Biochemist: Our target is an anti-sigma factor from Verrucomicrobiota. What surface does the nanobody cover?

The target sequence: MASSDQHTVKPWLDAKLDFAPVVVDLASDGFPLVGGRLDYLDNRPVAALVYQRRKHFINVFAWPAESGTTGTTKTMTRQGYHLLHWVNSDINYWAVSDISDNELQTFKRSFEQQIPPH

The starting nanobody: QVQLVESGGGLVQAGGSLRLSCAASGSVSKIESVGWYRQAPGKERELVAAINKILDLTYYADSVKGRFTISRDNAKNTVYLQMNSLKPEDTAVYYCAASLVTSPAQYWGQGTQVTVSS

Modelled complex:
């Protein structure tokens, strides 16, 4: 589903997944939402959100983590792309983009501010 | 831009095997994931198997688990679908599709016919 409207993308994903993904437009922080889709990773359906940063895109994948899983944000670079992996509120997140590590960390902070507290 | 060309389809007896190939050209370094979809006459297109080469994760539909294997050859920029123990129900046009890190667009091949006779 291609939509910048979080109130359209979130209900659509909620209907297709066994968990409620965080879906927020971050245009005010410089990362407008482009759309969301159902994707399939690690033998399960996942939420895939697409954000934009100028002429670049950020792909965010989300799916449930094992209960009680914790850990620090992990960064890596693969094939010229920067990756962030983290767990928040029992959800695995992966962000994949060719924007700088510094900007990707800025994206993560803006995104995480929208995750409801426990 | 990415172009995808499927090959390896054909007619095979039930219980037989085929290997499909999805050869990619163009901006191949930007490909994040490749999925194999199939569409039988009068049915909706369905995802059969997928590989995300950045996250190094795979997916298989329940109907093909244990029978189909997705793999890739990075040197040839080709993704394969090995289809074993084929059933008449596997008869369909098979399409490969690629998603890029740097674009919200998905790119599709023209499809290859697989026909499984009793």
């Amino acid at each position: 589903m291609a939509s910048s409207d979080q109130h359209t993308v979130k209900p659509w994903l909620d209907a297709k997944l066994d968990f409620a993904p965080v879906v927020v437009d971050l245009a005010s922080d410089g990362f407008p939402l482009v759309g969301g889709r159902l994707d399939y990773l690690d033998n399960r359906p996942v939420a895939a959100l697409v954000y934009q940063r100028r002429k670049h895109f950020i792909n965010v994948f989300a799916w449930p983590a094992e209960s009680g899983t914790t850990g620090t944000t992990k960064t890596m670079t693969r094939q010229g792309y920067h990756l962030l992996h983290w767990v928040n509120s029992d959800i695995n997140y992966w962000a994949v983009s060719d924007i700088s590590d510094n900007e990707l960390q800025t994206f993560k902070r803006s995104f995480e501010q929208q995750i409801p507290p426990h | 831009q990415v172009q995808l060309v499927e090959s390896g389809g054909g007619l095979v007896q039930a219980g037989g095997s085929l290997r499909l190939s999805c050869a990619a050209s163009g901006s191949v370094s930007k490909i994040e994931s490749v999925g194999w979809y199939r569409q039988a006459p009068g049915k909706e297109r369905e995802l059969v198997a997928a590989i995300n080469k950045i996250l190094d994760l795979t997916y298989y539909a329940d109907s093909v688990k244990g029978r189909f294997t997705i793999s890739r050859d990075n040197a040839k920029n080709t993704v394969y679908l090995q289809m074993n123990s084929l059933k008449p129900e596997d008869t369909a046009v098979y399409y490969c599709a690629a998603s890029l890190v740097t674009s919200p667009a998905q790119y599709w091949g023209q499809g290859t016919q697989v026909t499984v006779s009793s």

Structural biologist: Mostly beta strands and adjoining loops, with aromatic and aliphatic side chains among polar ones. All structures and outcomes here are computed, not measured. Numbering is sequential along each chain, with no antibody scheme, and residues are the nanobody's unless I call them the target's. Each variant is made from the reference, the best design so far, and compared with it.

Biochemist: What does Y59H/L100F do?

Structural biologist: Y59 in CDR2 lies against target Y40 and N43, while L100 in CDR3 grazes target N59. This variant is expected to be a weaker binder. H59 adds a hydrogen bond to the backbone of target R44, and the F100 backbone bonds to target N59, so the contacts don't explain the decline.

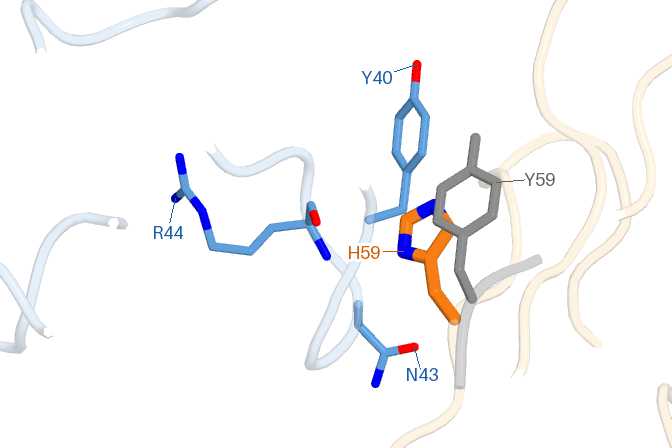
Y59H beside target Y40, N43 and R44, with the old side chain gray, the new one orange and target residues blue. Throughout, dashed lines are the polar contacts of just the one model drawn; the text counts only contacts that most of the models share.

Biochemist: And I54Q/L100G?

Structural biologist: I54 in CDR2 nestles against target Q79, Y81 and L83; L100 hardly meets the target. A much weaker binder is expected, with no reliable placement. Polarity at 54 or glycine's flexibility could be responsible.

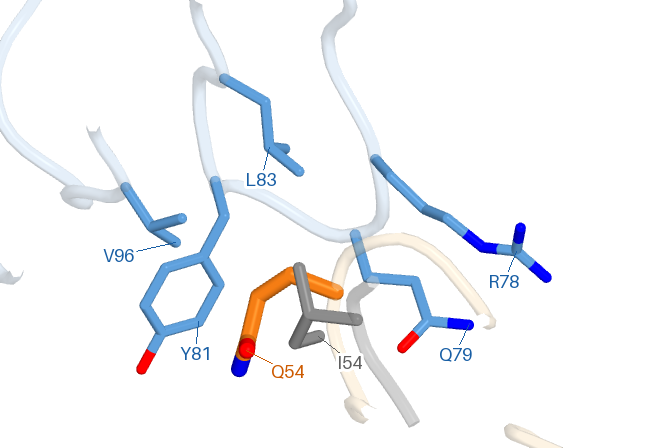
I54Q near target Q79, Y81 and L83.

Biochemist: How about Y59V, replacing the ring against target Y40 and N43?

Structural biologist: Expected binding is about the same. Valine keeps both neighbours and adds target L41, so the ring seems dispensable.

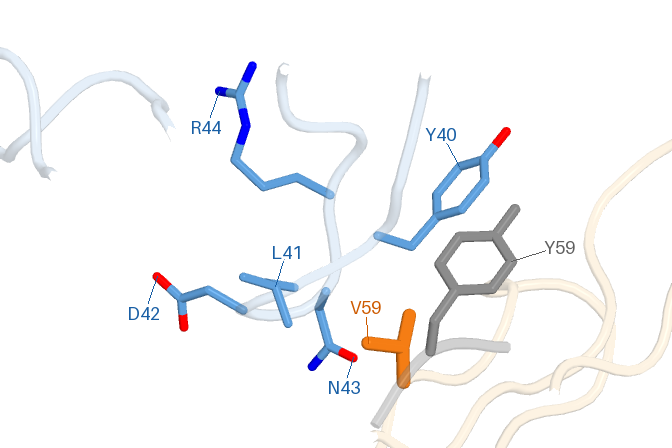
Y59V near target Y40, L41 and N43.

Biochemist: What about L55W?

Structural biologist: L55 in CDR2 sits on a hydrophobic patch, target L41, F61 and W94. Tryptophan is expected to make a weaker binder. It also reaches target L83 and V96, but I54 and L57 lose contacts, suggesting that its bulk displaces the loop.

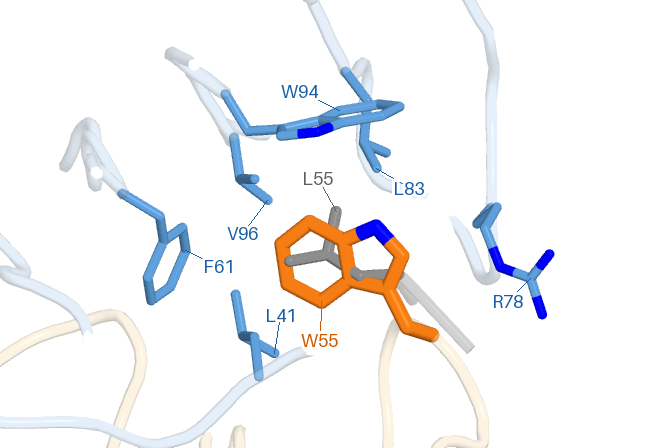
L55W among target L41, F61, L83, W94 and V96.

Biochemist: And T58K?

Structural biologist: T58 in CDR2 forms backbone-to-backbone hydrogen bonds with target D42 and N43. We expect a comparable binder. Lysine preserves those bonds, presumably because they don't involve the side chain.

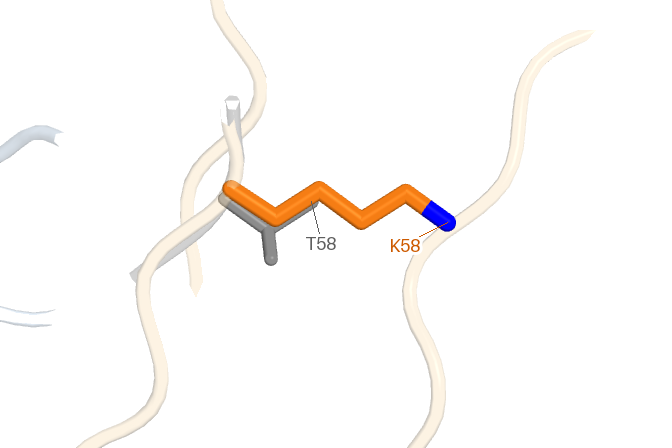
T58K, with no target residue close enough to draw.

Biochemist: What happens with L55I/P104I?

Structural biologist: L55 touches target L41, F61 and W94, and P104 in CDR3 touches target F57. This is expected to be a stronger binder and becomes the reference. I55 trades target L41 for V96, and its backbone bonds to target R78; I104 meets target A2, G35 and V50. Either mutation may improve the hydrophobic fit.

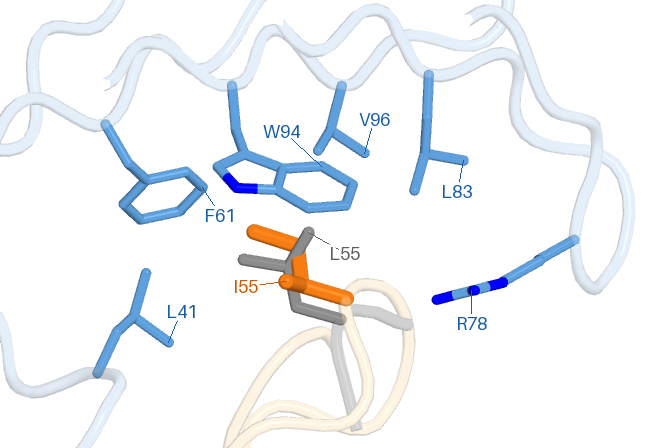
L55I near target F61, R78, W94 and V96.

Biochemist: And D56N?

Structural biologist: D56 in CDR2 only brushes target R78. Predicted binding is essentially unchanged. Asparagine is just as peripheral, so the charge probably contributes little.

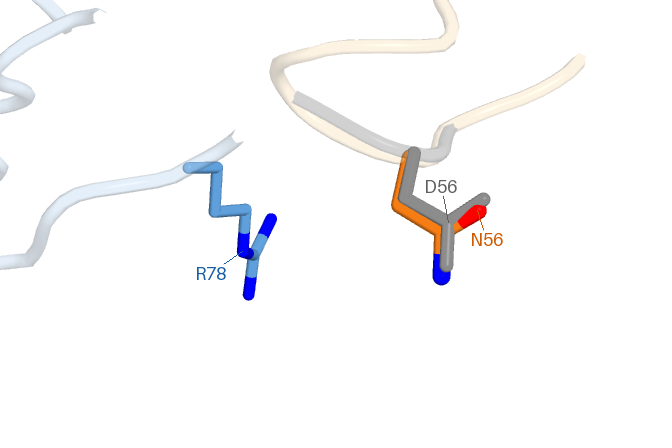
D56N beside target R78.

Biochemist: How does I54Q/L100T fare?

Structural biologist: I54 now contacts target Q79, Y81, L83 and V96, and L100 still grazes target N59. The expectation is a far weaker binder, without a dependable pose. Both variants containing Q54 behave alike, hinting that this site prefers a nonpolar residue, though neither isolates it.

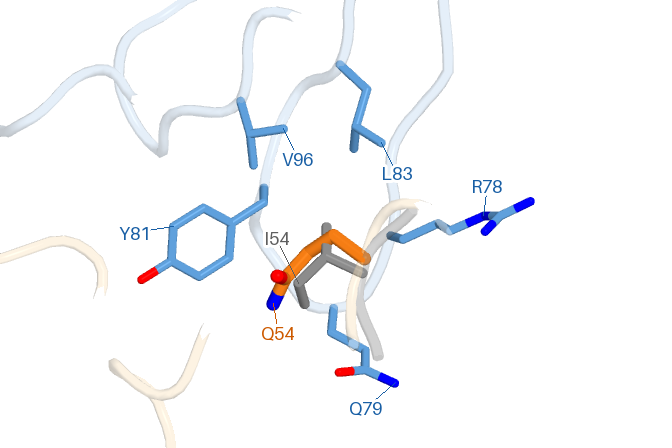
I54Q near target Y81, L83 and V96.

Biochemist: What of I55W, where isoleucine touches target F61, W94 and V96?

Structural biologist: It is expected to be a much weaker binder, and no convincing complex emerges. Together with L55W, this suggests that tryptophan is too large here.

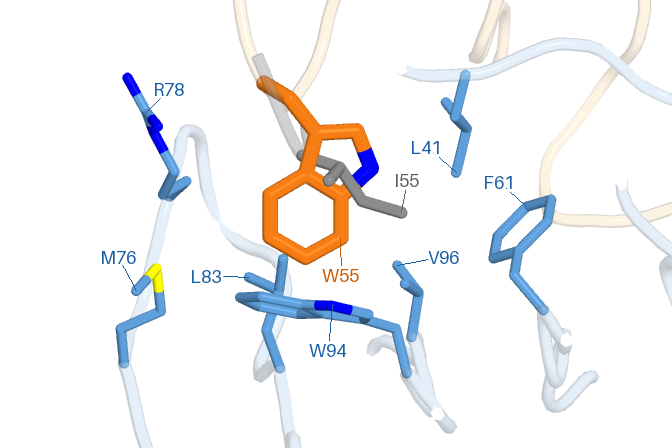
I55W among target F61, W94 and V96.

Biochemist: And V101Q?

Structural biologist: V101 in CDR3 leans on target Y81. A binder of similar strength is expected. Glutamine hydrogen-bonds to the backbone of target F57 and V96, but E32 loses its bond to target N59. That loss and the cost of shedding water may cancel the gains.

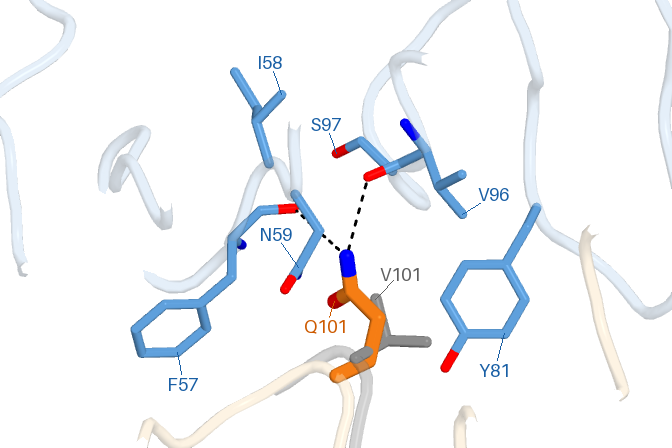
V101Q near target F57, N59, Y81 and V96.

Biochemist: What does K53L/I54M do?

Structural biologist: The backbone of K53 in CDR2 bonds to target Q79, and I54 contacts target Q79, Y81, L83 and V96. We expect a stronger binder, so both mutations join the reference. L53 merely skims target R78, while M54 rests against target R78, Y81 and V96. Flexible methionine may fit better, but its effect can't be separated from leucine's.

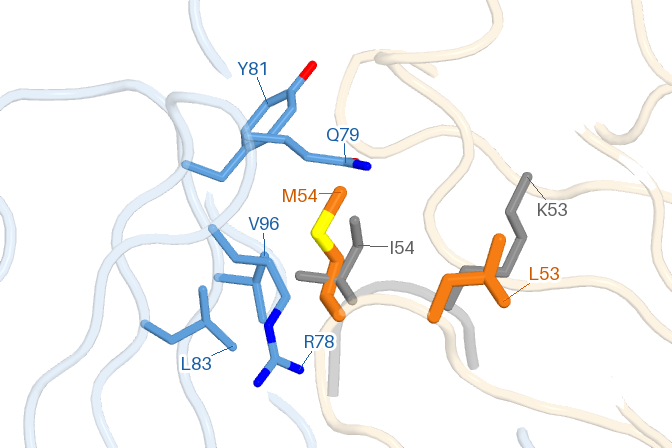
K53L/I54M near target R78, Q79, Y81 and V96.

Biochemist: And M54I/I55L?

Structural biologist: M54 touches target R78, Y81 and V96, and I55 covers target F61, W94 and V96. Restoring the starting residues is expected to give a weaker binder. Both now reach target L83, but positions 54 and 101 lose target V96. Since L53 stays, the M54 and I55 pair appears to matter in itself.

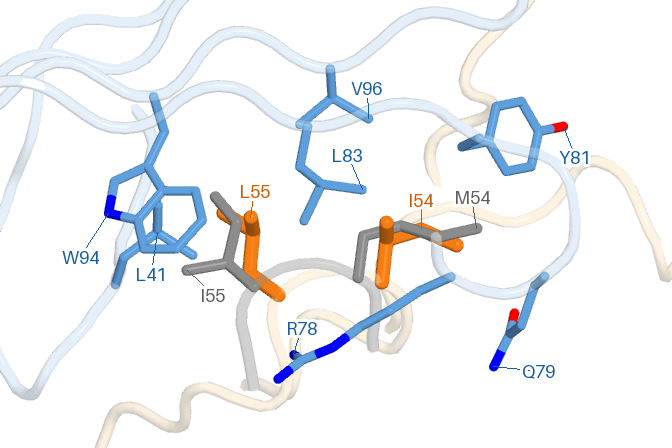
M54I/I55L near target Y81, L83, W94 and V96.

Biochemist: How about N52R?

Structural biologist: N52 in CDR2 is tucked against target L41. A far weaker binder is expected, with no trustworthy pose. There is probably little room for a long, charged side chain.

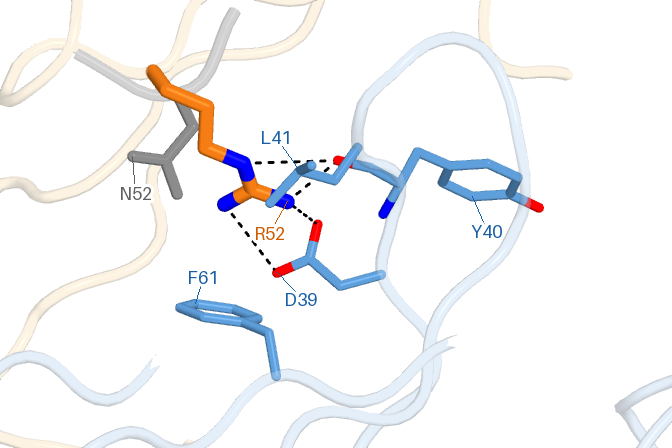
N52R near target D39, L41 and F61.

Biochemist: And E32F/Y59F?

Structural biologist: E32 in CDR1 hydrogen-bonds to target N59 and touches target F61; Y59 lies along target Y40, N43 and R44. This variant is expected to be a much weaker binder. F59 keeps those neighbours, while F32 meets target R37 and F61 without the hydrogen bond. M54, I55 and V101 all lose target V96, perhaps because the new ring at 32 shifts the nanobody.

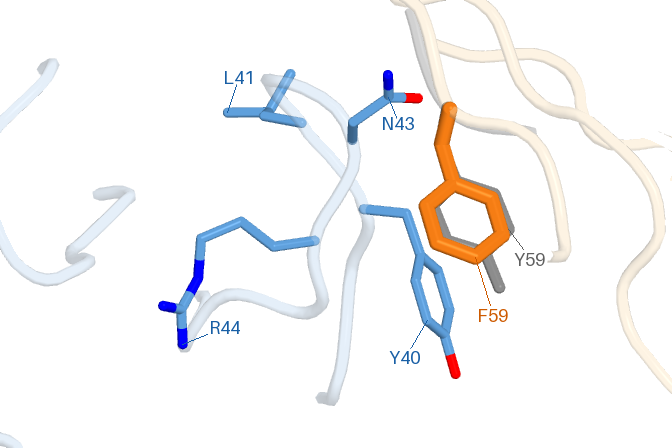
Y59F beside target Y40, N43 and R44.

Biochemist: What about E32L/I55L, with E32 on target N59 and F61, and I55 on the hydrophobic patch?

Structural biologist: Expected strength stays about level. L32 keeps both neighbours without the hydrogen bond, L55 loses target V96, and D56 gains a salt bridge with target R78. Glutamate seems replaceable, although the changes may offset each other.

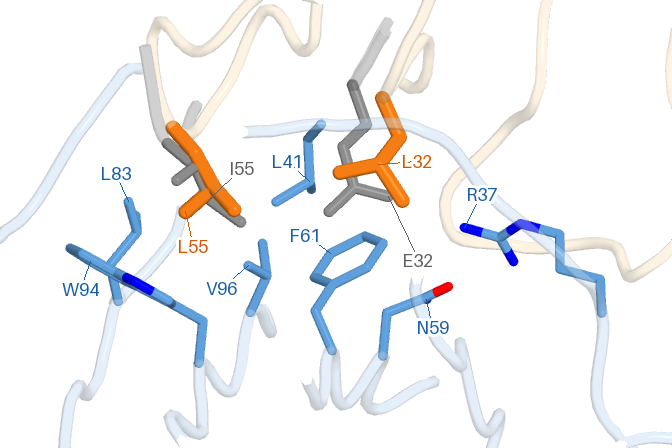
E32L/I55L near target N59, F61, W94 and V96.

Biochemist: And E32D/S103D?

Structural biologist: E32 bonds to target N59, and S103 in CDR3 grazes target F57. Here a weaker binder is expected. D32 forms a salt bridge with target R37 but sits near target D39, and D103 has no stable contact. Repulsion between the acids may contribute.

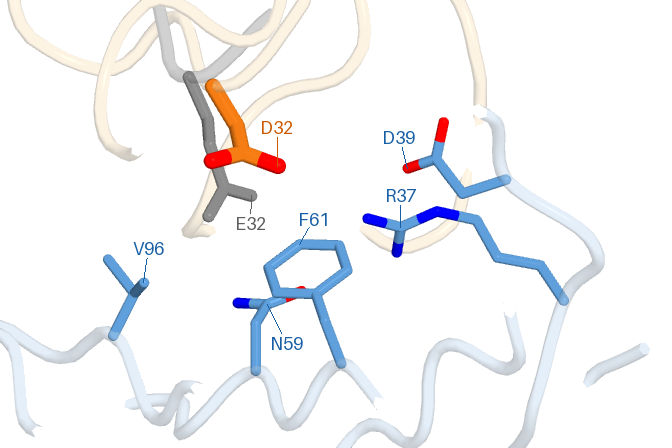
E32D near target R37, D39 and N59.

Biochemist: What does S99Y do?

Structural biologist: S99 in CDR3 has no lasting contact with the target. The variant is expected to be a stronger binder and becomes the reference. Tyrosine reaches target R37, and the V101 backbone gains a bond to target N59. Aromatic rings pair well with arginine, which plausibly explains the gain.

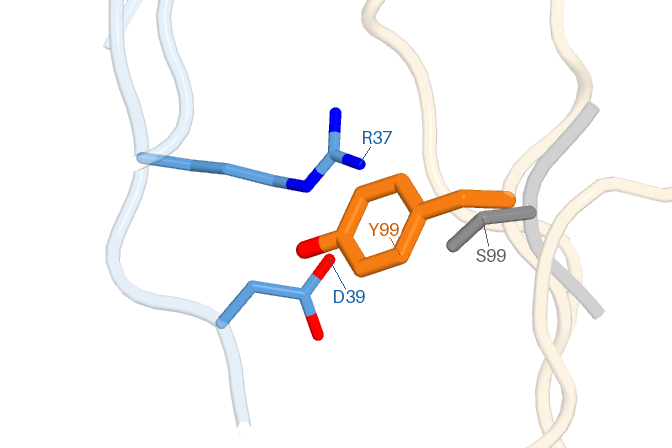
S99Y near target R37 and D39.

Biochemist: And S33Y/T102I?

Structural biologist: S33 in CDR1 lightly touches target D39, as T102 in CDR3 does target F57 and Y81. We expect a much weaker binder. Y33 presses against target D39, I102 stays peripheral, and I55 loses target V96. Crowding is possible, but these contacts hardly explain so large a drop.

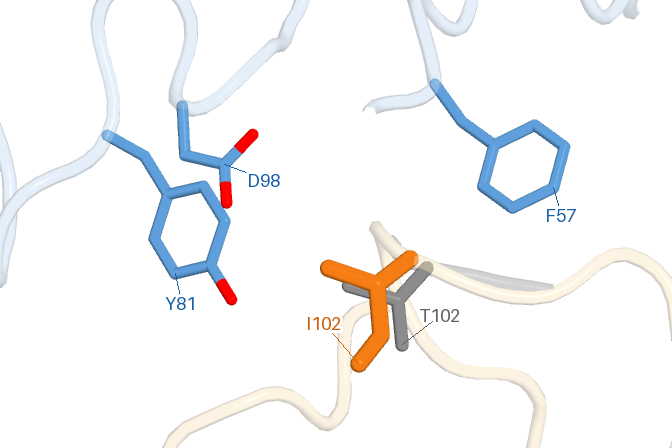
T102I near target F57, Y81 and D98.

Biochemist: How about N52Y/Y59E?

Structural biologist: N52 adjoins target L41, and Y59 covers target Y40, N43 and R44. The pair is expected to make a far weaker binder, with no reliable placement. Bulk at 52 would fit the N52R result, though E59 might also be repelled by target D42.

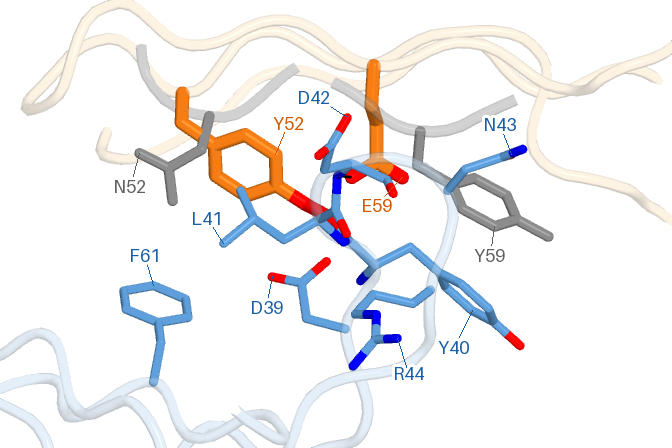
N52Y/Y59E near target Y40, L41, D42 and N43.

Biochemist: Which design comes out best overall?

Structural biologist: The one carrying K53L/I54M/L55I/S99Y/P104I. It is expected to be a much stronger binder than the start, and its interface is confidently predicted.

Its sequence: QVQLVESGGGLVQAGGSLRLSCAASGSVSKIESVGWYRQAPGKERELVAAINLMIDLTYYADSVKGRFTISRDNAKNTVYLQMNSLKPEDTAVYYCAAYLVTSIAQYWGQGTQVTVSS

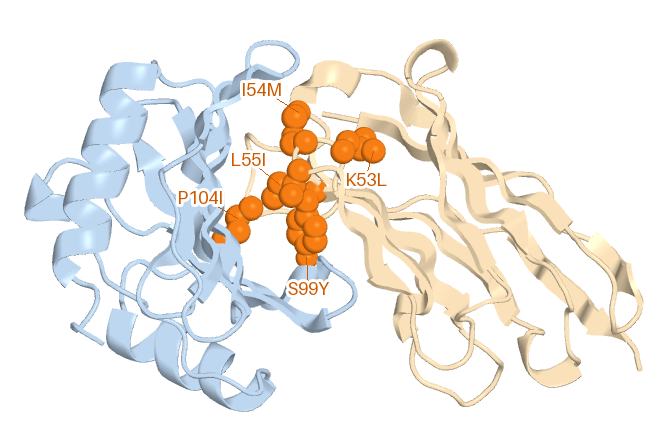
The final complex, with the target pale blue, the nanobody pale orange and side chains that differ from the start as orange spheres.

Biochemist: So what does this target want from a binder?

Structural biologist: The predictions favor medium-sized hydrophobic residues over target F61, Y81, W94 and V96, supplied here by M54, I55 and V101. They favor tyrosine at 99 against target R37, and possibly isoleucine at 104 near target V34 and V50, though that mutation never appears alone.

Along the target's Y40 to R44 stretch, the models keep packing from L47, N52, L57 and Y59, plus backbone hydrogen bonds from 58 and 60. Lysine is tolerated at 58 and valine at 59. E32 ends up salt-bridged to target R37, though leucine also seems acceptable there.

The predictions argue against tryptophan at 55 and large residues at 52. Less certainly, because the evidence comes from paired mutations, they disfavor glutamine at 54 and aromatic rings at 32 or 33. Extra contacts alone don't ensure stronger predicted binding, so look for side chains that fit without disturbing their neighbours.